The surface this nanobody covers is a mostly helical patch on a DUF1330 domain-containing protein from Pseudomonadota, where small and nonpolar side chains sit among polar ones and acidic residues line one edge. All structures and effects described here come from prediction and may not reflect real binding.

Target sequence: MAAFVVVEMEVKDPAAKDRYSKAAGPTIKEFGGEFVAAGAWTQLAGDPGLKNGGIIRFESREQALAWYNSPSYQAALADRDAGMTCRFHLIG

Starting nanobody: QVQLQQSGGGLVQAGGSLRLSCAASGRTFSSGDRGWFRQAPGKEREFVGGILARKDTTTYADSVRGRFTISRDDAKATVYLQMNSLKPEDTAVYYCATIAIRRDGGGGRTKLIWGQGTQVTVSS

Backbone model:
Amino acid sequence: MAAFVVVEMEVKDPAAKDRYSKAAGPTIKEFGGEFVAAGAWTQLAGDPGLKNGGIIRFESREQALAWYNSPSYQAALADRDAGMTCRFHLIG
Amino acid sequence: QVQLQQSGGGLVQAGGSLRLSCAASGRTFSSGDRGWFRQAPGKEREFVGGILARKDTTTYADSVRGRFTISRDDAKATVYLQMNSLKPEDTAVYYCATIAIRRDGGGGRTKLIWGQGTQVTVSS
């Protein structure tokens, strides 16, 4: 059963965000993850939220969690947290 | 099939040093990446540092940079975490983790493998 990591984010520091993206992108592929959507999004209802997001599909919940907790992804978290405000959720 | 065996740990006074070991059994996995994590009571597990074998680099969380050093002994399939200048806030259960290659999980996918954990307690 497929699982999805849903990311909301807003850039704080473009240089740090760029470093995060370059480090994190290959880790997604390593665990079989694939973006099914990404970019700026339009809020249709609810309290104000973050301006951008993405949805990453993994083959299973196990693969999504293995990716998130991998040493290579975790090594990128300092740049992630410096570069953006974000929320990550897993559906599946 | 891939397993990580941790050793080391224990009680140490603030300012002291301790070395943790993380040995992989089998010596057959292709990835040399190893990460160290820690979890204090009531807190979420946090990344401490790691060695990324393909890039031949080490990285550290800001809270331990300059105090902790990661090294490896490829002949023993073992990664070490040397912890110096220990502080009471370093008290936690420490875990190592590695990436197993595709043949280790039932789907042919990359799998994350955790060691059993070891307690480090730093007294003031």

Residues are numbered sequentially along each chain, not by an antibody scheme. At the start, the binder's framework residues F37, F47 and W114 and its CDR2 residues L52 and T59 lie along the target helix from N69 to A75. From CDR3, I99, T110 and L112 cover target E30, F31, Q63, A66 and N69 to P71, while R54 in CDR2 forms a salt bridge with target E30.

## Round 1: D33->P

Binder D33, in CDR1, only grazes target S72. A change is made to the binder, D33->P, and the predicted outcome for binding is a decline. The variant has no reliable placement on the target. Proline removes a carboxylate and constrains the backbone, and either could unsettle this position. D33 stays.

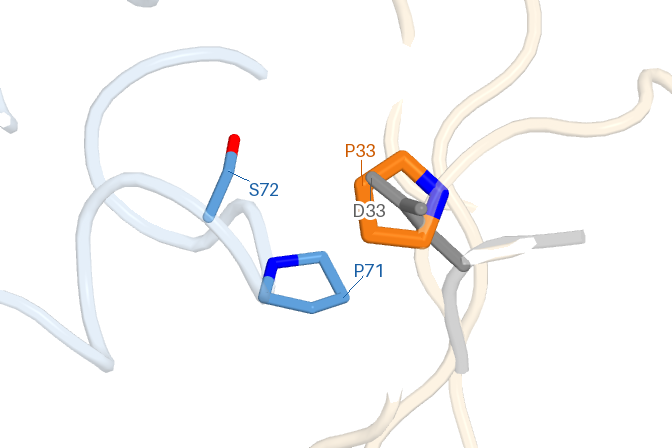
D33->P near target P71 and S72, overlaid on the earlier pose, with the old side chain gray, the new one orange and target residues blue. Here and below, any dashes link polar atoms that lie close in one sampled model; the text counts only contacts that most of the models share.

## Round 2: L112->H

Binder L112, in CDR3, rests against target A66, N69 and S70. L112->H is evaluated for its effect on binding, and the computed call is unfavorable. No dependable pose emerges. A flat, polar ring probably fits this spot less well than leucine's nonpolar branches, and L112 is retained.

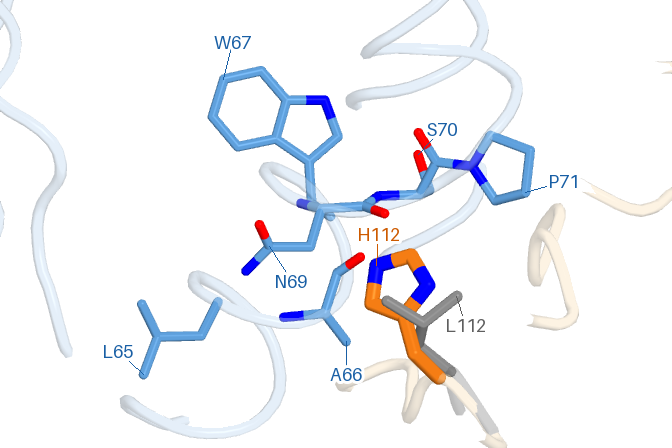
L112->H overlaid on the earlier pose, among target residues including A66, N69 and S70.

## Round 3: T110->Q

Binder T110, in CDR3, hydrogen-bonds to the backbone of target E30, leans on F31 and bonds to Q63 through its own backbone. The T110->Q variant is set against the working design, and its predicted binding is inferior. Its position on the target is uncertain. Threonine holds a hydroxyl and a methyl close to the chain, a reach that the longer glutamine probably overshoots. T110 remains.

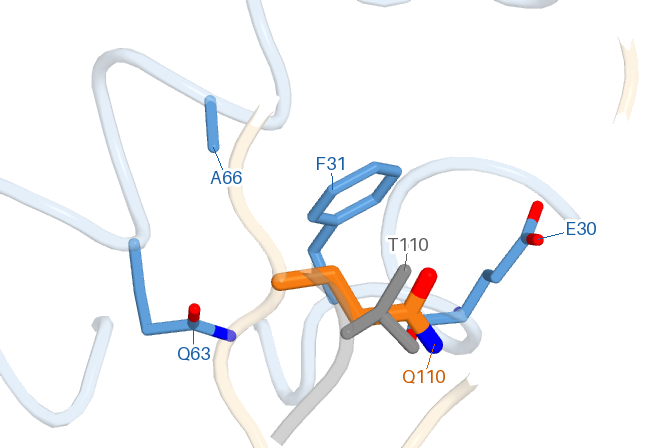
T110->Q overlaid on the earlier pose, beside target E30, F31, Q63 and A66.

## Round 4: I101->R

Binder I101, in CDR3, has no consistent contact with the target. All told, the I101->R variant is predicted to bind more strongly. R101 forms a salt bridge with target E30, while binder I99 loses its packing against P71. A long, positive side chain plausibly suits this acidic edge. R101 enters the working design.

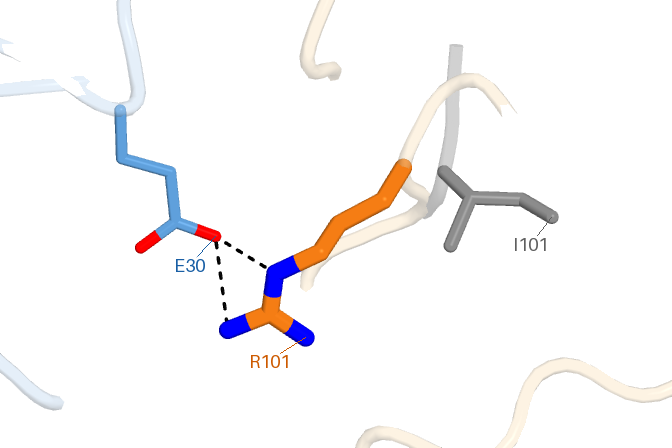
I101->R with target E30.

## Round 5: R109->Y

Binder R109, in CDR3, forms a salt bridge with target E59. With R109->Y installed, the nanobody is expected to be a far inferior binder, and no trustworthy pose is found. Tyrosine cannot supply the charge, which may matter in this particular design, but without a pose the cause stays open. R109 is kept.

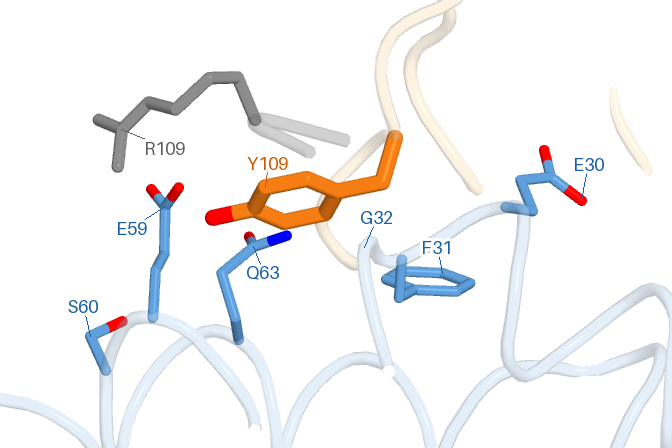
R109->Y overlaid on the earlier pose, near target G32, E59 and Q63.

## Round 6: I99->T

Binder I99, in CDR3, now only brushes target E30, F31, S70 and P71. The I99->T variant gains a great deal of predicted affinity.

T99 brushes the same residues, and the differences lie elsewhere. Binder D33 now lies against target P71 and hydrogen-bonds to both the backbone and side chain of S72. Meanwhile, binder L52 leaves S72, T59 leaves A75, and R101 loses its bridge to E30. The smaller threonine may let the binder settle so that D33 can engage. T99 is carried forward.

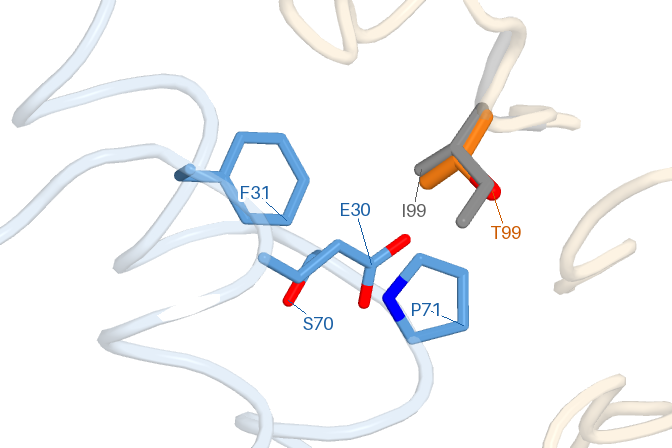
I99->T with target E30, F31, S70 and P71.

## Round 7: R109->Y

In the updated design, binder R109 lies against target G32 and E59 and still bridges to E59. The change R109->Y is made again, and this time predicted binding is about the same. Y109 merely skims Q63. The salt bridge appears dispensable here, perhaps because D33 now helps hold the pose, so the cost of a change depends on the design around it. R109 stays.

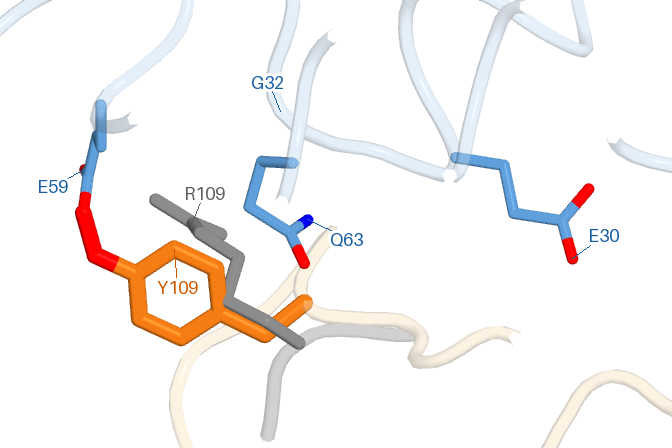
R109->Y with target E30, G32, E59 and Q63.

## Round 8: R54->S

Binder R54, in CDR2, now rests on target P26. R54->S is evaluated, and the predicted effect on binding is neutral. S54 makes no lasting target contact, which suggests that the arginine's packing contributes little. The working design is unchanged.

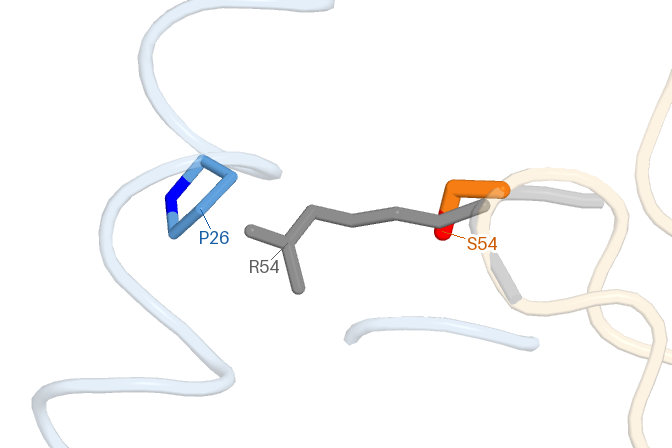
R54->S with target P26.

## Round 9: L52->N

Binder L52, in CDR2, sits against target P71 and A75. Set against the working design, the L52->N variant is computed to be far inferior. The binder adopts a different pose, with N52 touching P71 but not A75. A polar amide is probably a poor partner for these nonpolar side chains. L52 is retained.

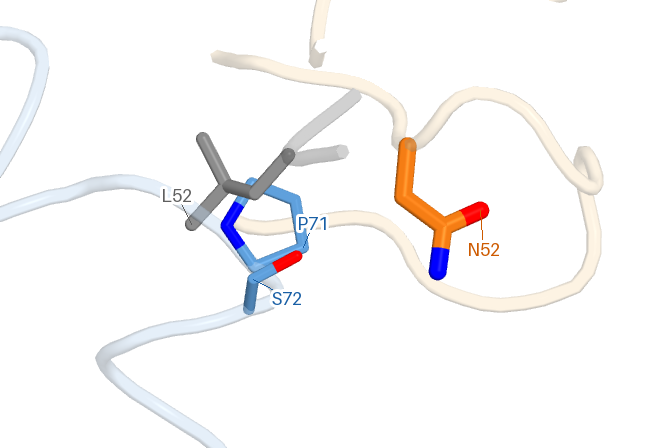
L52->N with target P71 and S72, the old binder overlaid on the new pose.

## Round 10: D33->H

Binder D33 contacts target P71 and S72 and hydrogen-bonds to the backbone and side chain of S72. All told, the D33->H variant is predicted to bind much more weakly. H33 touches S72 without those bonds. Binder F47 and L52 come off P71, L52 trades A75 for S72, and T59 returns to A75. The bulkier ring apparently cannot replace a compact carboxylate as a hydrogen-bond acceptor here. D33 remains.

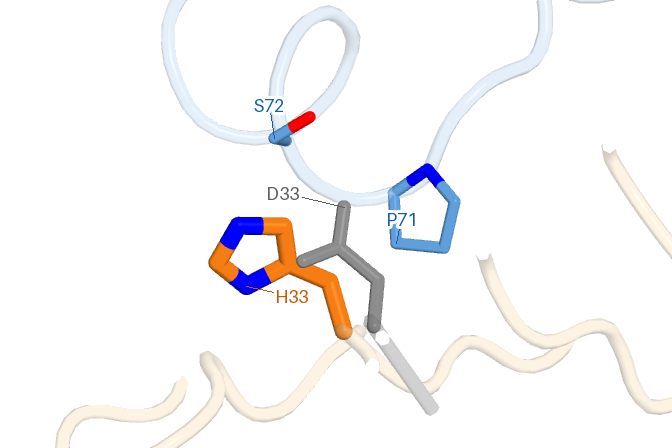
D33->H with target P71 and S72.

## Round 11: R54->Q

Binder R54 still lies against target P26. With R54->Q installed, the nanobody is expected to be a roughly equivalent binder. Q54 only grazes P26, again suggesting that neither arginine's charge nor its length matters much. The change is not adopted.

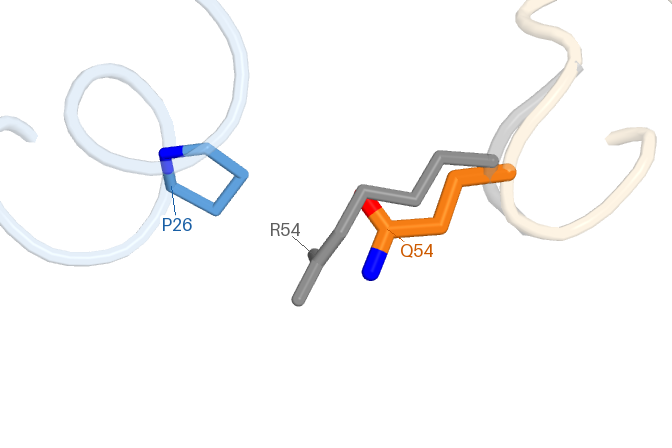
R54->Q with target P26.

## Round 12: R54->P

The same binder residue, R54, with its contact to target P26, is changed to proline. The R54->P variant gains predicted affinity. P54 has no persistent target contact. Binder L52 shifts from A75 to S72, and W114 leaves N69. Since serine and glutamine are neutral, removing arginine is unlikely to explain the gain; proline may instead stiffen CDR2 in a useful shape. P54 joins the working design.

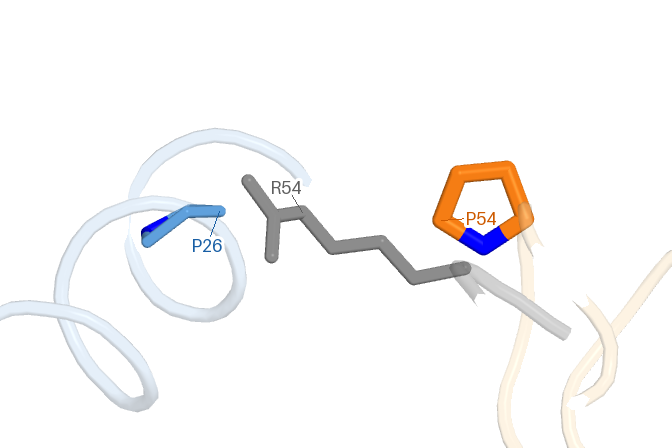
R54->P with target P26.

## Round 13: A53->I

Binder A53, in CDR2, makes only glancing contact with target S72. The change A53->I is made, and the predicted outcome is a steep decline in binding. I53 finds no regular target partner, and binder D33 loses its packing and hydrogen bonds with S72, although T59 regains A75 and W114 regains N69. The added bulk may displace the neighboring loops. A53 stays.

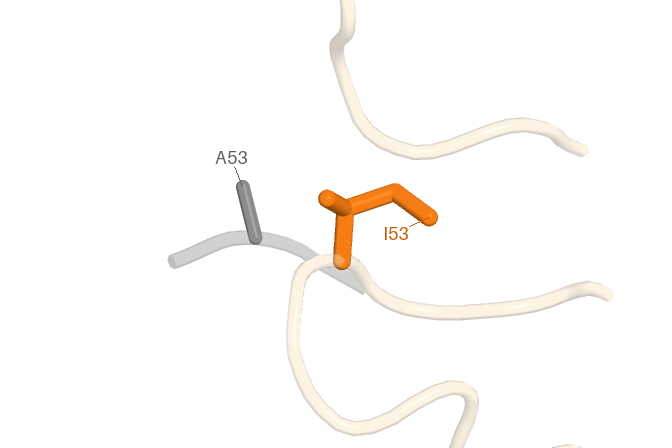
A53->I, with no target residue close enough to be drawn.

## Round 14: G35->F

Binder G35, in CDR1, lightly touches target P71. G35->F is evaluated, and the computed call is strongly unfavorable. The variant cannot be placed with confidence. Glycine's lack of a side chain probably leaves room for P71 that a phenyl ring would fill. G35 is kept.

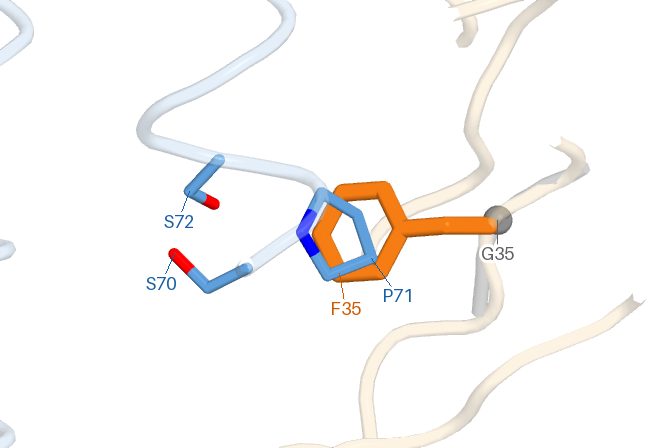
G35->F overlaid on the earlier pose, beside target S70, P71 and S72.

## Round 15: L52->T

Binder L52 now lies against target P71 and S72. The L52->T variant is compared with the working design, and its predicted binding is far inferior. T52 touches the same residues, but binder D33 loses its packing on S72 and its bond to that residue's backbone, and it sits near the like charge of target E30. Binder F37 leaves P71, while T59 and W114 recover A75 and N69. Together with the asparagine result, this suggests that leucine's nonpolar bulk helps seat the whole interface. L52 remains.

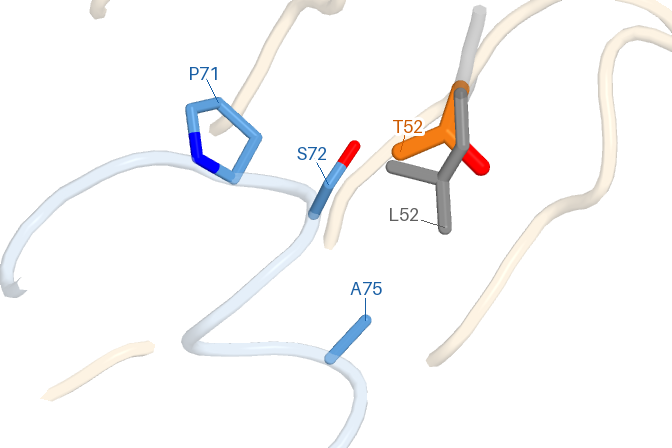
L52->T with target P71, S72 and A75.

## Round 16: G107->P

Binder G107, in CDR3, has no stable contact with the target. All told, the G107->P variant is predicted to bind about as well. P107 just reaches target G32, so this peripheral position seems to tolerate a stiffer residue without benefit. G107 stays.

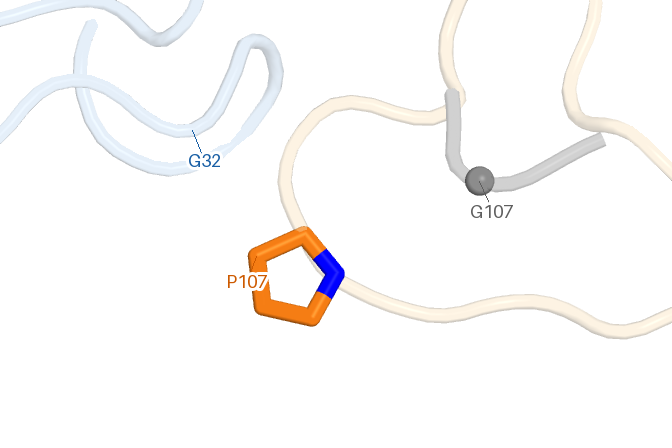
G107->P with target G32, the old binder overlaid on the new pose.

## What the predictions favor

The best design is the Round 12 variant, R54->P + I99->T + I101->R. It is predicted to bind far better than the starting nanobody, and its interface is modelled with confidence.

Final nanobody: QVQLQQSGGGLVQAGGSLRLSCAASGRTFSSGDRGWFRQAPGKEREFVGGILAPKDTTTYADSVRGRFTISRDDAKATVYLQMNSLKPEDTAVYYCATTARRRDGGGGRTKLIWGQGTQVTVSS

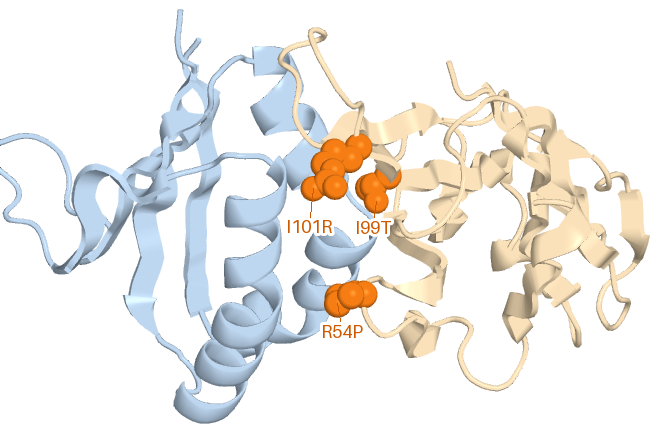
The whole final complex, with the target pale blue, the binder pale orange and the side chains that differ from the start as orange spheres.

The predictions favor a close fit around target P71 and S72. Binder D33 supplies a short hydrogen-bond acceptor for S72, and L52 a sizeable nonpolar side chain against both residues. The aromatic F37 and F47, which are never varied, cover P71 and Q74, with F47 also reaching A75. In CDR3, the compact hydroxyl-bearing T110 suits target E30 and F31, and the nonpolar L112 suits A66, N69 and S70.

Around these contacts, the models prefer threonine to isoleucine at binder position 99 and proline at 54, probably for indirect effects on fit. Arginines can pair with the target's acidic edge, but those bridges look secondary: R101 helps when introduced and later loses its bridge, and tyrosine can replace R109 once T99 is present.

The changes to avoid are bulk at binder G35 or A53, smaller polar residues at L52, proline or histidine at D33, glutamine at T110 and histidine at L112. Above all, the predictions favor keeping D33 bonded to target S72, which renewed contacts with A75 or N69 do not appear to make up for.